# Fitting a minibinder to a WXG100 protein

The binder covers a long, largely hydrophobic surface formed by the target's helices and a connecting loop. The target is a WXG100 family protein from Bacillaceae, and the binder is a 69-residue miniprotein that lays two helices against it.

Target sequence: MAKDVIIDQAELDTAKSSASKLKESLDNTYSQGEALLSLVQGSKWEGKSRDSFLAYLELLLQYHADLKDAASLQKKALDNIADYQADFQNDNLVKEVKSL

Starting binder: EESEIEEIARVFRKFAENAIENMEEILEVNPSVKDPRSVRIKKELSEQFKPVLKLIKTLQEFMEEEAKR

Predicted starting complex, target first:
């Protein structure tokens, strides 16, 4: 369903920048989560409450890794739109020249 | 120990705040791009954030209750 194929280049550039910042922020936050996991694992905290916290944190990090992957796909999708627009413009110019 | 638990809570709070800010950034990505693929992926990102946000809130509540015990 490819409605409104015409895309403002400035809006596309803004969206690509935002997606790139999001991916970077998710990567940084994931690293903070890994650091937190290591901090808990290396601490003297023990018992059922510590085990529960680690289990929830590990689950959260699994979901966060899926978010990182989805954000990477978002960035790639925006990059592909830019490449598609450039290829489409070049093809149209070639057709016009050949038809003269 | 309590000082280690307080440090862990402080680090977790910073992590949780940053994770919540990422949710806000997801909502702002592609505000003007109407390409169907980008719109669908943005919707999927927003849906994938809901369980993360729920887990963050659960961990925050757990850490605050443990700090009070």
């Amino acid at each position: 369903m490819a409605k409104d194929v015409i895309i403002d280049q400035a809006e596309l550039d803004t969206a690509k920048s935002s997606a790139s910042k999001l991916k970077e922020s998710l990567d940084n936050t994931y690293s903070q989560g890994e650091a937190l996991l290591s901090l808990v694992q290396g601490s003297k905290w023990e018992g059922k409450s510590r085990d529960s916290f680690l289990a929830y944190l590990e689950l959260l990090l699994q979901y966060h890794a899926d978010l990182k992957d989805a954000a990477s796909l978002q960035k790639k999708a925006l990059d592909n739109i830019a490449d598609y627009q450039a290829d489409f413009q070049n093809d149209n110019l070639v057709k016009e020249v050949k038809s003269l | 120990e309590e000082s280690e638990i307080e440090e862990i809570a402080r680090v977790f709070r910073k992590f949780a705040e940053n994770a919540i800010e990422n949710m806000e950034e997801i909502l702002e990505v592609n505000p003007s791009v109407k390409d169907p693929r980008s719109v669908r992926i943005k919707k999927e990102l927003s849906e994938q954030f809901k369980p993360v946000l729920k887990l963050i809130k659960t961990l925050q509540e757990f850490m605050e209750e443990e700090a009070k015990r």

All structures and binding outcomes here come from computation, not measurement. Every swap is in the binder, and each mutant is built on and compared with the incumbent, the best design so far.

## Ile5 to Val, Lys14 to Leu, Leu59 to Met

Q: Is this mutant predicted to retain less affinity than the starting design?

A: No, it retains about the same, so the starting design remains the incumbent. Val5 still rests on target Trp45, and position 14 still only grazes target Gln32. Flexible Met59 keeps leucine's contacts with target Phe53, Tyr56 and Leu57 and adds Leu60, with no evident benefit.

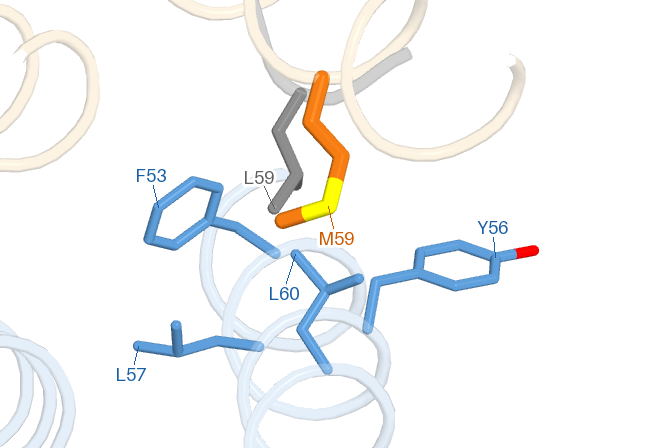
Leu59 to Met beside target Phe53, Tyr56, Leu57 and Leu60, with the old side chain gray, the new one orange and target residues blue. Dashes in these pictures mark polar contacts in a single prediction; the text goes by what most predictions agree on, which may be fewer bonds.

## Asn18 to Lys, Val33 to Asp

Q: Is this mutant worth synthesizing for tighter binding?

A: No, it is expected to bind worse. Asn18 hydrogen-bonds to target Gln32, whereas Lys18 only leans on target Thr29. Asp33 gives up valine's faint contacts. The lost bond may matter, though neither swap is tested alone.

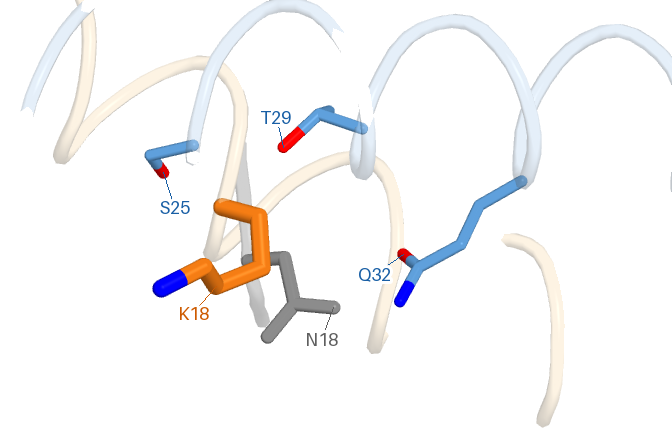
Asn18 to Lys near target Ser25, Thr29 and Gln32.

## Glu1 to Lys, Arg37 to Leu, Lys42 to His

Q: Is this mutant a predicted upgrade over the incumbent?

A: No, it's a downgrade, and its position on the target is uncertain. All three original residues merely brush the target, so their contacts don't explain the result.

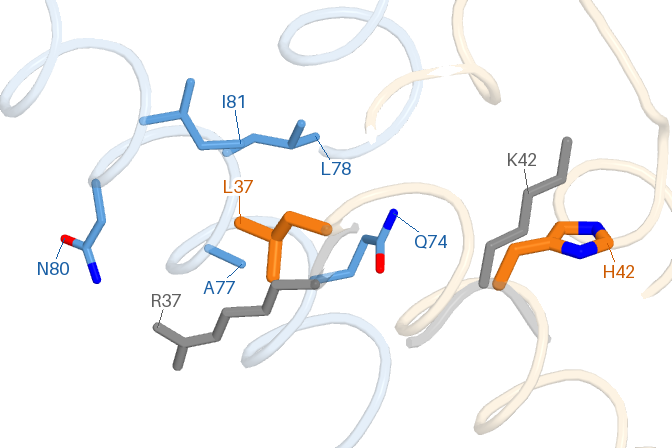
Arg37 to Leu and Lys42 to His, overlaid on the earlier pose near target Gln74, Ala77 and Asn80.

## Phe12 to Leu, Pro51 to Met, Glu66 to Phe

Q: What do these swaps do to predicted affinity?

A: They reduce it. The smaller Leu12 keeps target Leu36 but no longer reaches target Phe53. Met51 touches target Tyr63, as proline does. Phe66 finds target Trp45, but the binder's Ile5 and Ile8 lose it, so the new contact may be a poor trade.

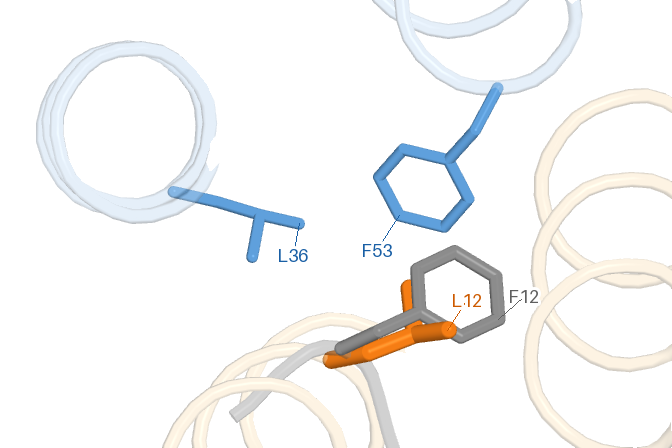
Phe12 to Leu beside target Leu36 and Phe53.

## Ile8 to Thr, Ser32 to Phe

Q: Does this mutant retain less modelled affinity than the incumbent?

A: Yes, far less, and it cannot be placed reliably on the target. Ile8 sits against target Leu39, Val40 and Trp45, a greasy patch that probably suits small, polar threonine poorly. Phe32 may also hurt, putting a ring where serine meets target Glu11.

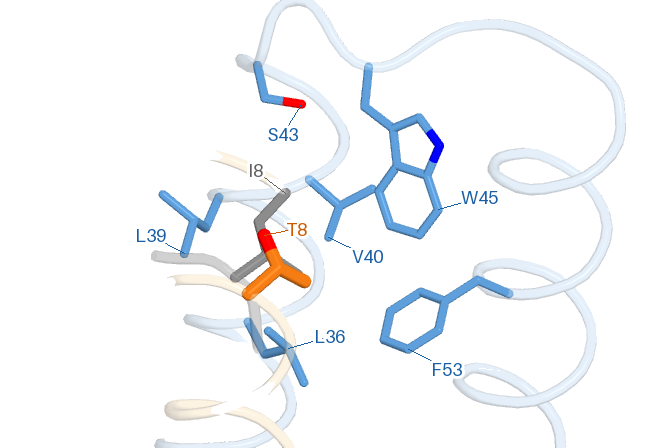
Ile8 to Thr among target Leu39, Val40 and Trp45.

## Ile5 to Gly, Ala19 to Val, Glu47 to Leu

Q: Would this mutant be worth making for a tighter grip?

A: Likely yes: it is predicted to bind better and becomes the incumbent. The contacts offer little explanation. Gly5 gives up target Trp45, Val19 only skims target Thr29 and His64, and position 47 has no lasting contact either way. Nearby, the binder's Asn18 gains packing on target Thr29.

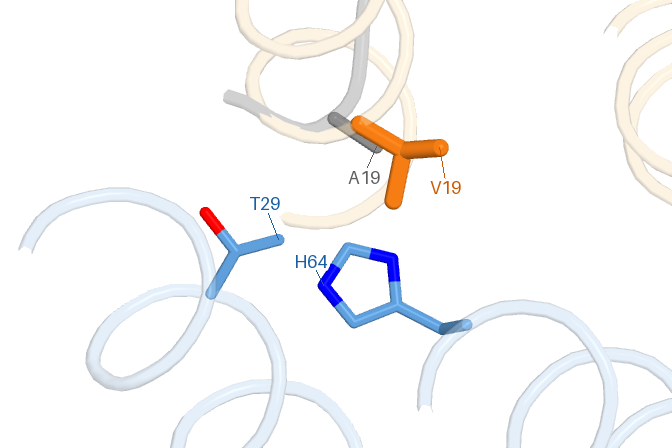
Ala19 to Val near target Thr29 and His64.

## Ile8 to Phe, Asn22 to Asp

Q: Is this mutant an expected upgrade for binding?

A: No, it's a downgrade, although both positions gain contacts. Phe8 adds target Ser43 to isoleucine's partners, and Asp22 hydrogen-bonds to target Ser25 as well as Thr29. The ring may fit awkwardly, or the charge may be costly to bury.

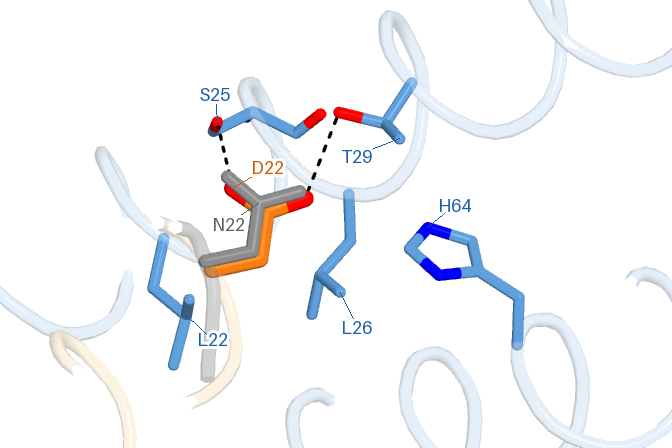
Asn22 to Asp beside target Ser25, Leu26 and Thr29.

## Phe12 to His, Asn18 to Ala

Q: How does computed affinity respond to these swaps?

A: It falls. His12 touches target Leu36 and Phe53, but brings a polar ring to nonpolar neighbours. Ala18 keeps target Thr29 and cannot hydrogen-bond to target Gln32. Either change could be responsible.

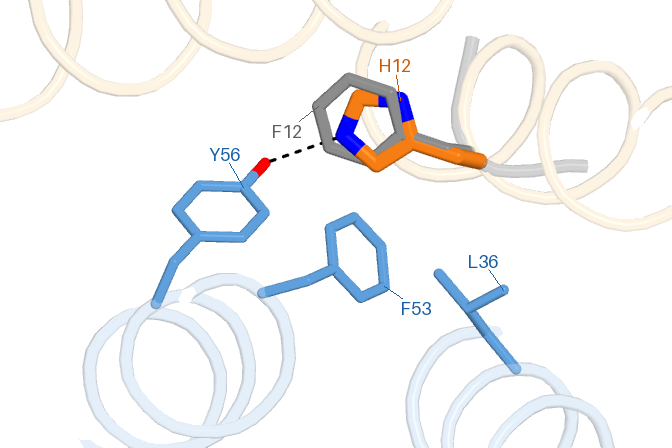
Phe12 to His near target Leu36, Phe53 and Tyr56.

## Phe12 to Tyr, Leu55 to Arg

Q: Is this mutant predicted to hold less affinity than the incumbent?

A: Yes, much less. Leu55 nestles against target Tyr56, Leu59, Leu60 and Tyr63, while Arg55 holds none of them, probably because its charge is unwelcome there. Tyr12 touches target Leu36 and Phe53, though its hydroxyl may add a cost.

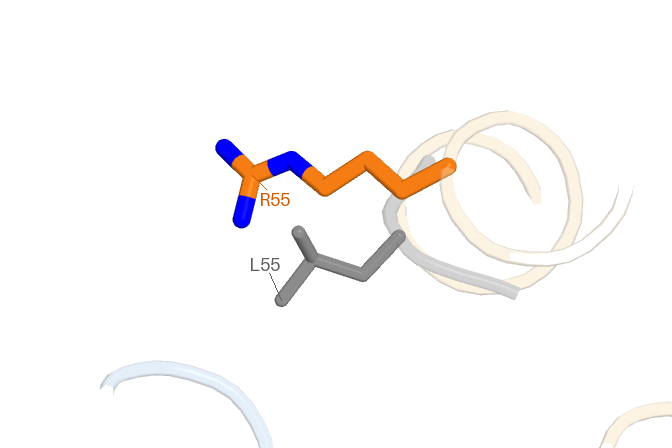
Leu55 to Arg, with the old binder overlaid on the new pose and no target residues drawn.

## Asn22 to Glu, Pro51 to Leu

Q: Is this mutant worth synthesizing if the goal is tighter binding?

A: Likely yes: predicted binding improves, making it the incumbent. Glu22, longer than asparagine or aspartate, hydrogen-bonds to target Ser25, Thr29, His64 and the Leu26 backbone. Leu51 extends proline's contact with target Tyr63 to Tyr56, Leu59 and Leu60. The binder shifts, bringing its Leu55 onto target Phe53. Both swaps plausibly contribute.

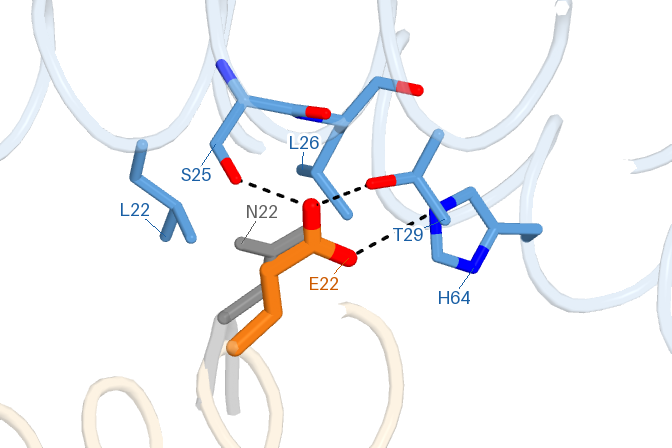
Asn22 to Glu among target Ser25, Leu26, Thr29 and His64.

## Glu4 to Lys, Phe15 to Leu

Q: Do these swaps make a predicted upgrade?

A: No, a large downgrade. Phe15 spans target Thr29, Gln32, Gly33, Leu57, Leu60 and Leu61. Leu15 keeps only Thr29 and Gly33, and the binder moves. A broad ring probably fills the room beside that glycine better. Lys4 also loses glutamate's hydrogen bond to the target's Lys44 backbone.

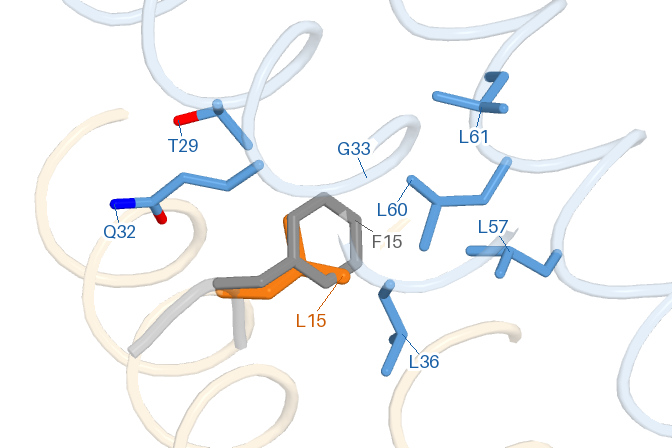
Phe15 to Leu among target Thr29, Gly33, Leu57, Leu60 and Leu61.

## Val11 to Ile, Lys14 to Ala, Glu22 to Tyr

Q: What happens to modelled affinity here?

A: It drops. Ile11 keeps valine's contacts with target Leu36 and Leu39, and position 14 stays marginal. Tyr22 reaches target Leu67 and bonds to His64, but forfeits glutamate's hydrogen bonds to target Ser25, Thr29 and the Leu26 backbone, the likeliest cause.

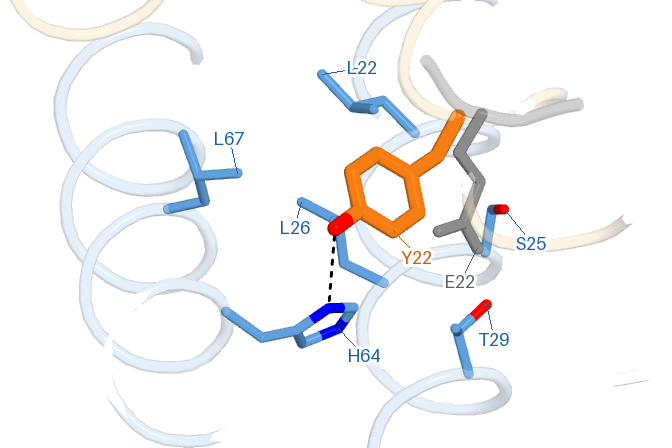
Glu22 to Tyr near target Ser25, Thr29, His64 and Leu67.

## Glu4 to Lys, Gln48 to Glu, Phe62 to Leu

Q: Does this mutant retain less computed affinity than the incumbent?

A: No, about the same, and the incumbent stays. Lys4 again loses target Lys44. Glu48 trades packing on target Leu60 for hydrogen bonds to His64, and Leu62 keeps target Trp45. Effects may cancel, but tolerance of Lys4 here points to Leu15 as the main problem in the earlier pairing.

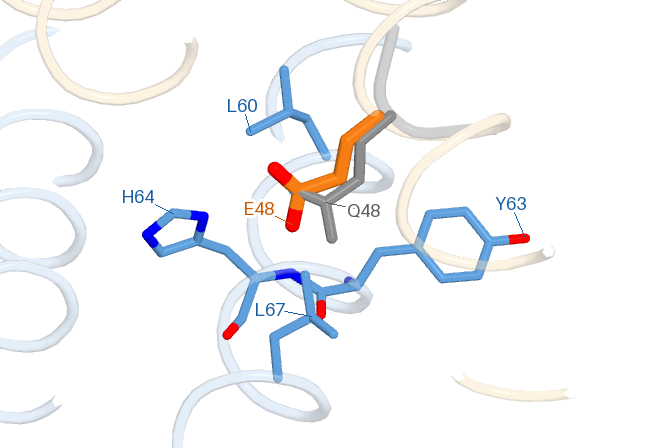
Gln48 to Glu near target Leu60, Tyr63 and His64, with the old binder overlaid on the new pose.

## Leu55 to Ile, Phe62 to Trp

Q: Is this mutant worth making for stronger binding?

A: No, it is predicted to bind worse. Ile55 still meets target Phe53, Tyr56 and Leu57, and Trp62 still meets target Trp45, so the partners don't explain it. The binder does shift, perhaps to accommodate isoleucine's branching near the backbone or tryptophan's bulk.

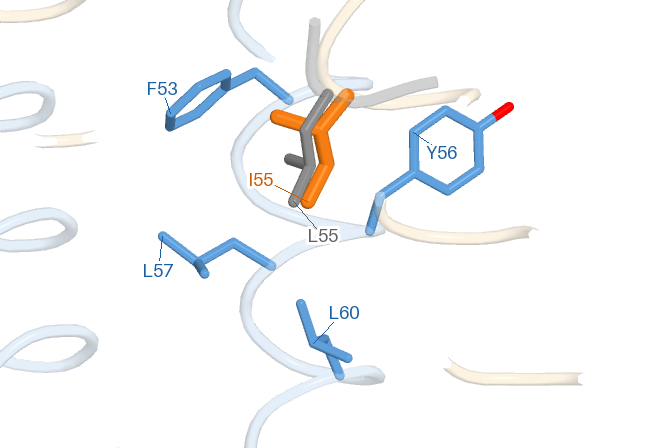
Leu55 to Ile beside target Phe53, Tyr56 and Leu57.

## Phe15 to Ile, Leu51 to Phe, Thr58 to Phe

Q: Is this mutant an expected upgrade over the incumbent?

A: No, it's a downgrade. Ile15 touches only target Gln32 and Leu36, abandoning the leucines that phenylalanine reaches. Phe51 loses target Leu60, and the binder shifts. Phe58 adds target Ser49 and Ser52, apparently too little to compensate.

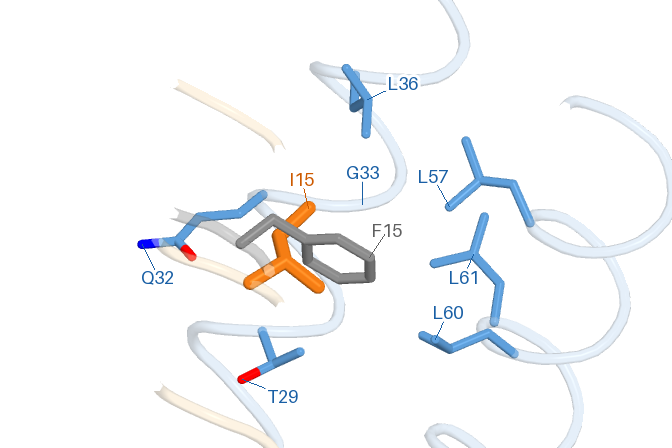
Phe15 to Ile near target Gln32, Leu36, Leu57 and Leu60.

## Val33 to Gln, Glu44 to Leu

Q: What does this pair do to predicted affinity?

A: It raises it, and the mutant becomes the incumbent. Glu44 hardly reaches target Tyr63, whereas Leu44 lies against target Tyr63, Asp66 and Leu67. Adding nonpolar packing and removing a negative charge near Asp66 probably helps, especially as position 33 stays clear of the target. The binder's Gln48 gains a hydrogen bond to the target's Leu60 backbone, while its Glu22 loses the one to target His64.

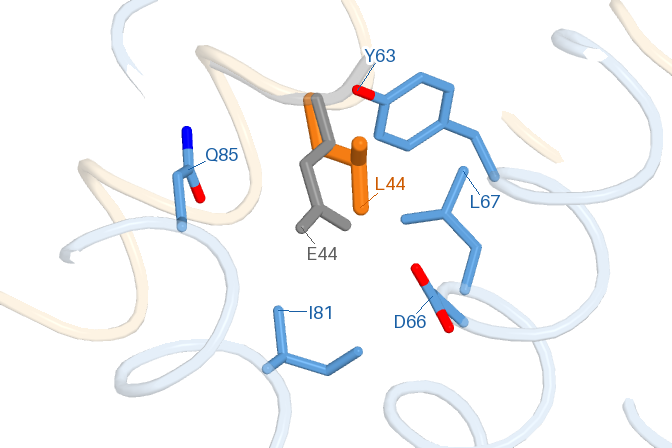
Glu44 to Leu beside target Tyr63, Asp66 and Leu67, with the old binder overlaid on the new pose.

## Glu4 to Tyr, Val19 to Ser, Val29 to Trp

Q: Is this mutant predicted to keep less affinity than the incumbent?

A: Yes, far less. Tyr4 touches target Lys44 and Trp45 without glutamate's hydrogen bond, and Ser19 only grazes target Thr29. Trp29 makes new contacts with target Ala19, Leu22 and Gln74, but its bulk may displace the binder, whose Phe15, Asn18 and Glu22 all lose some packing.

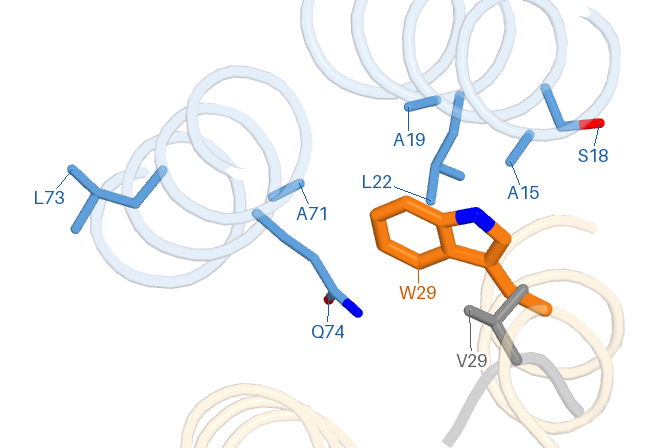
Val29 to Trp near target Ala19, Leu22 and Gln74.

## Val11 to Ile, Ile41 to Glu, Leu51 to Glu

Q: Is this mutant worth synthesizing for higher affinity?

A: No, it is expected to bind much worse. Glu41 loses isoleucine's hold on target Ala70 and Leu78, Glu51 keeps only target Tyr63, and Ile11 loses target Leu39. The binder shifts, and its Leu44 and Leu45 leave target Leu67. Charges on this nonpolar face are the probable cause.

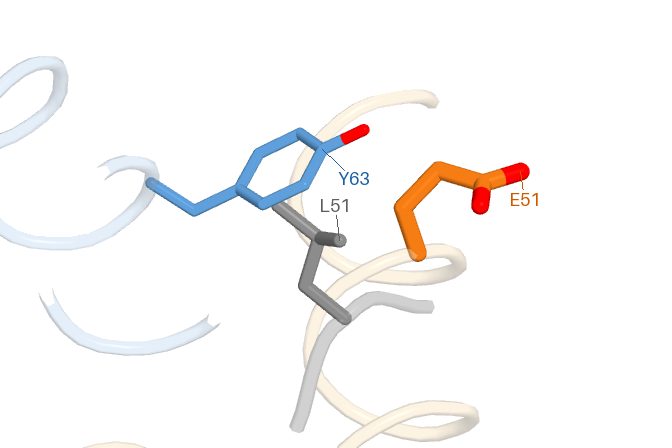
Leu51 to Glu beside target Tyr63, with the old binder overlaid on the new pose.

## The resulting design

The best design carries Ile5 to Gly, Ala19 to Val, Asn22 to Glu, Val33 to Gln, Glu44 to Leu, Glu47 to Leu and Pro51 to Leu. It is predicted to bind far better than the start, with a confidently modelled interface.

Final binder: EESEGEEIARVFRKFAENVIEEMEEILEVNPSQKDPRSVRIKKLLSLQFKLVLKLIKTLQEFMEEEAKR

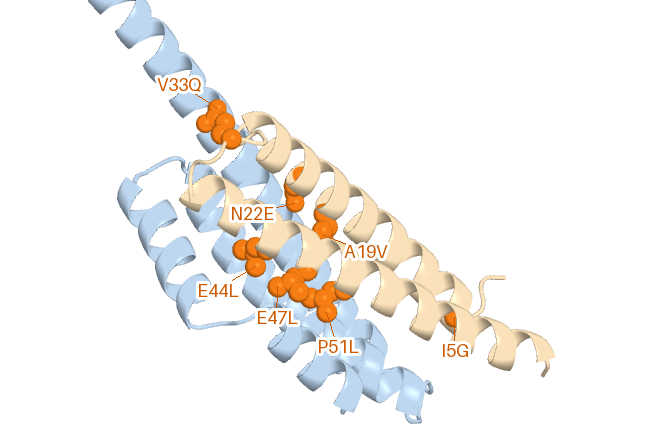
The whole final complex, with the target pale blue, the binder pale orange and side chains that differ from the start as orange spheres.

## What this target wants

Swaps always come in groups here, so each preference is an inference.

On the binder's first helix, the predictions favor Ile8 against target Leu39, Val40 and Trp45, Phe12 against target Leu36 and Phe53, and Phe15 reaching from target Gly33 to Leu57, Leu60 and Leu61. Further along they favor polar side chains: Asn18 bonding to target Gln32, and Glu22 to target Ser25 and Thr29.

On the second helix, they favor an aliphatic stripe of Ile41, Leu44, Leu51 and Leu55, running from target Leu78 past Leu67 and Tyr63 to Phe53. Binder positions 5 and 59 appear more forgiving.

The predictions argue against charges in that stripe, smaller or more polar residues at binder positions 8, 12 and 15, and bulky rings added simply to touch more of the target.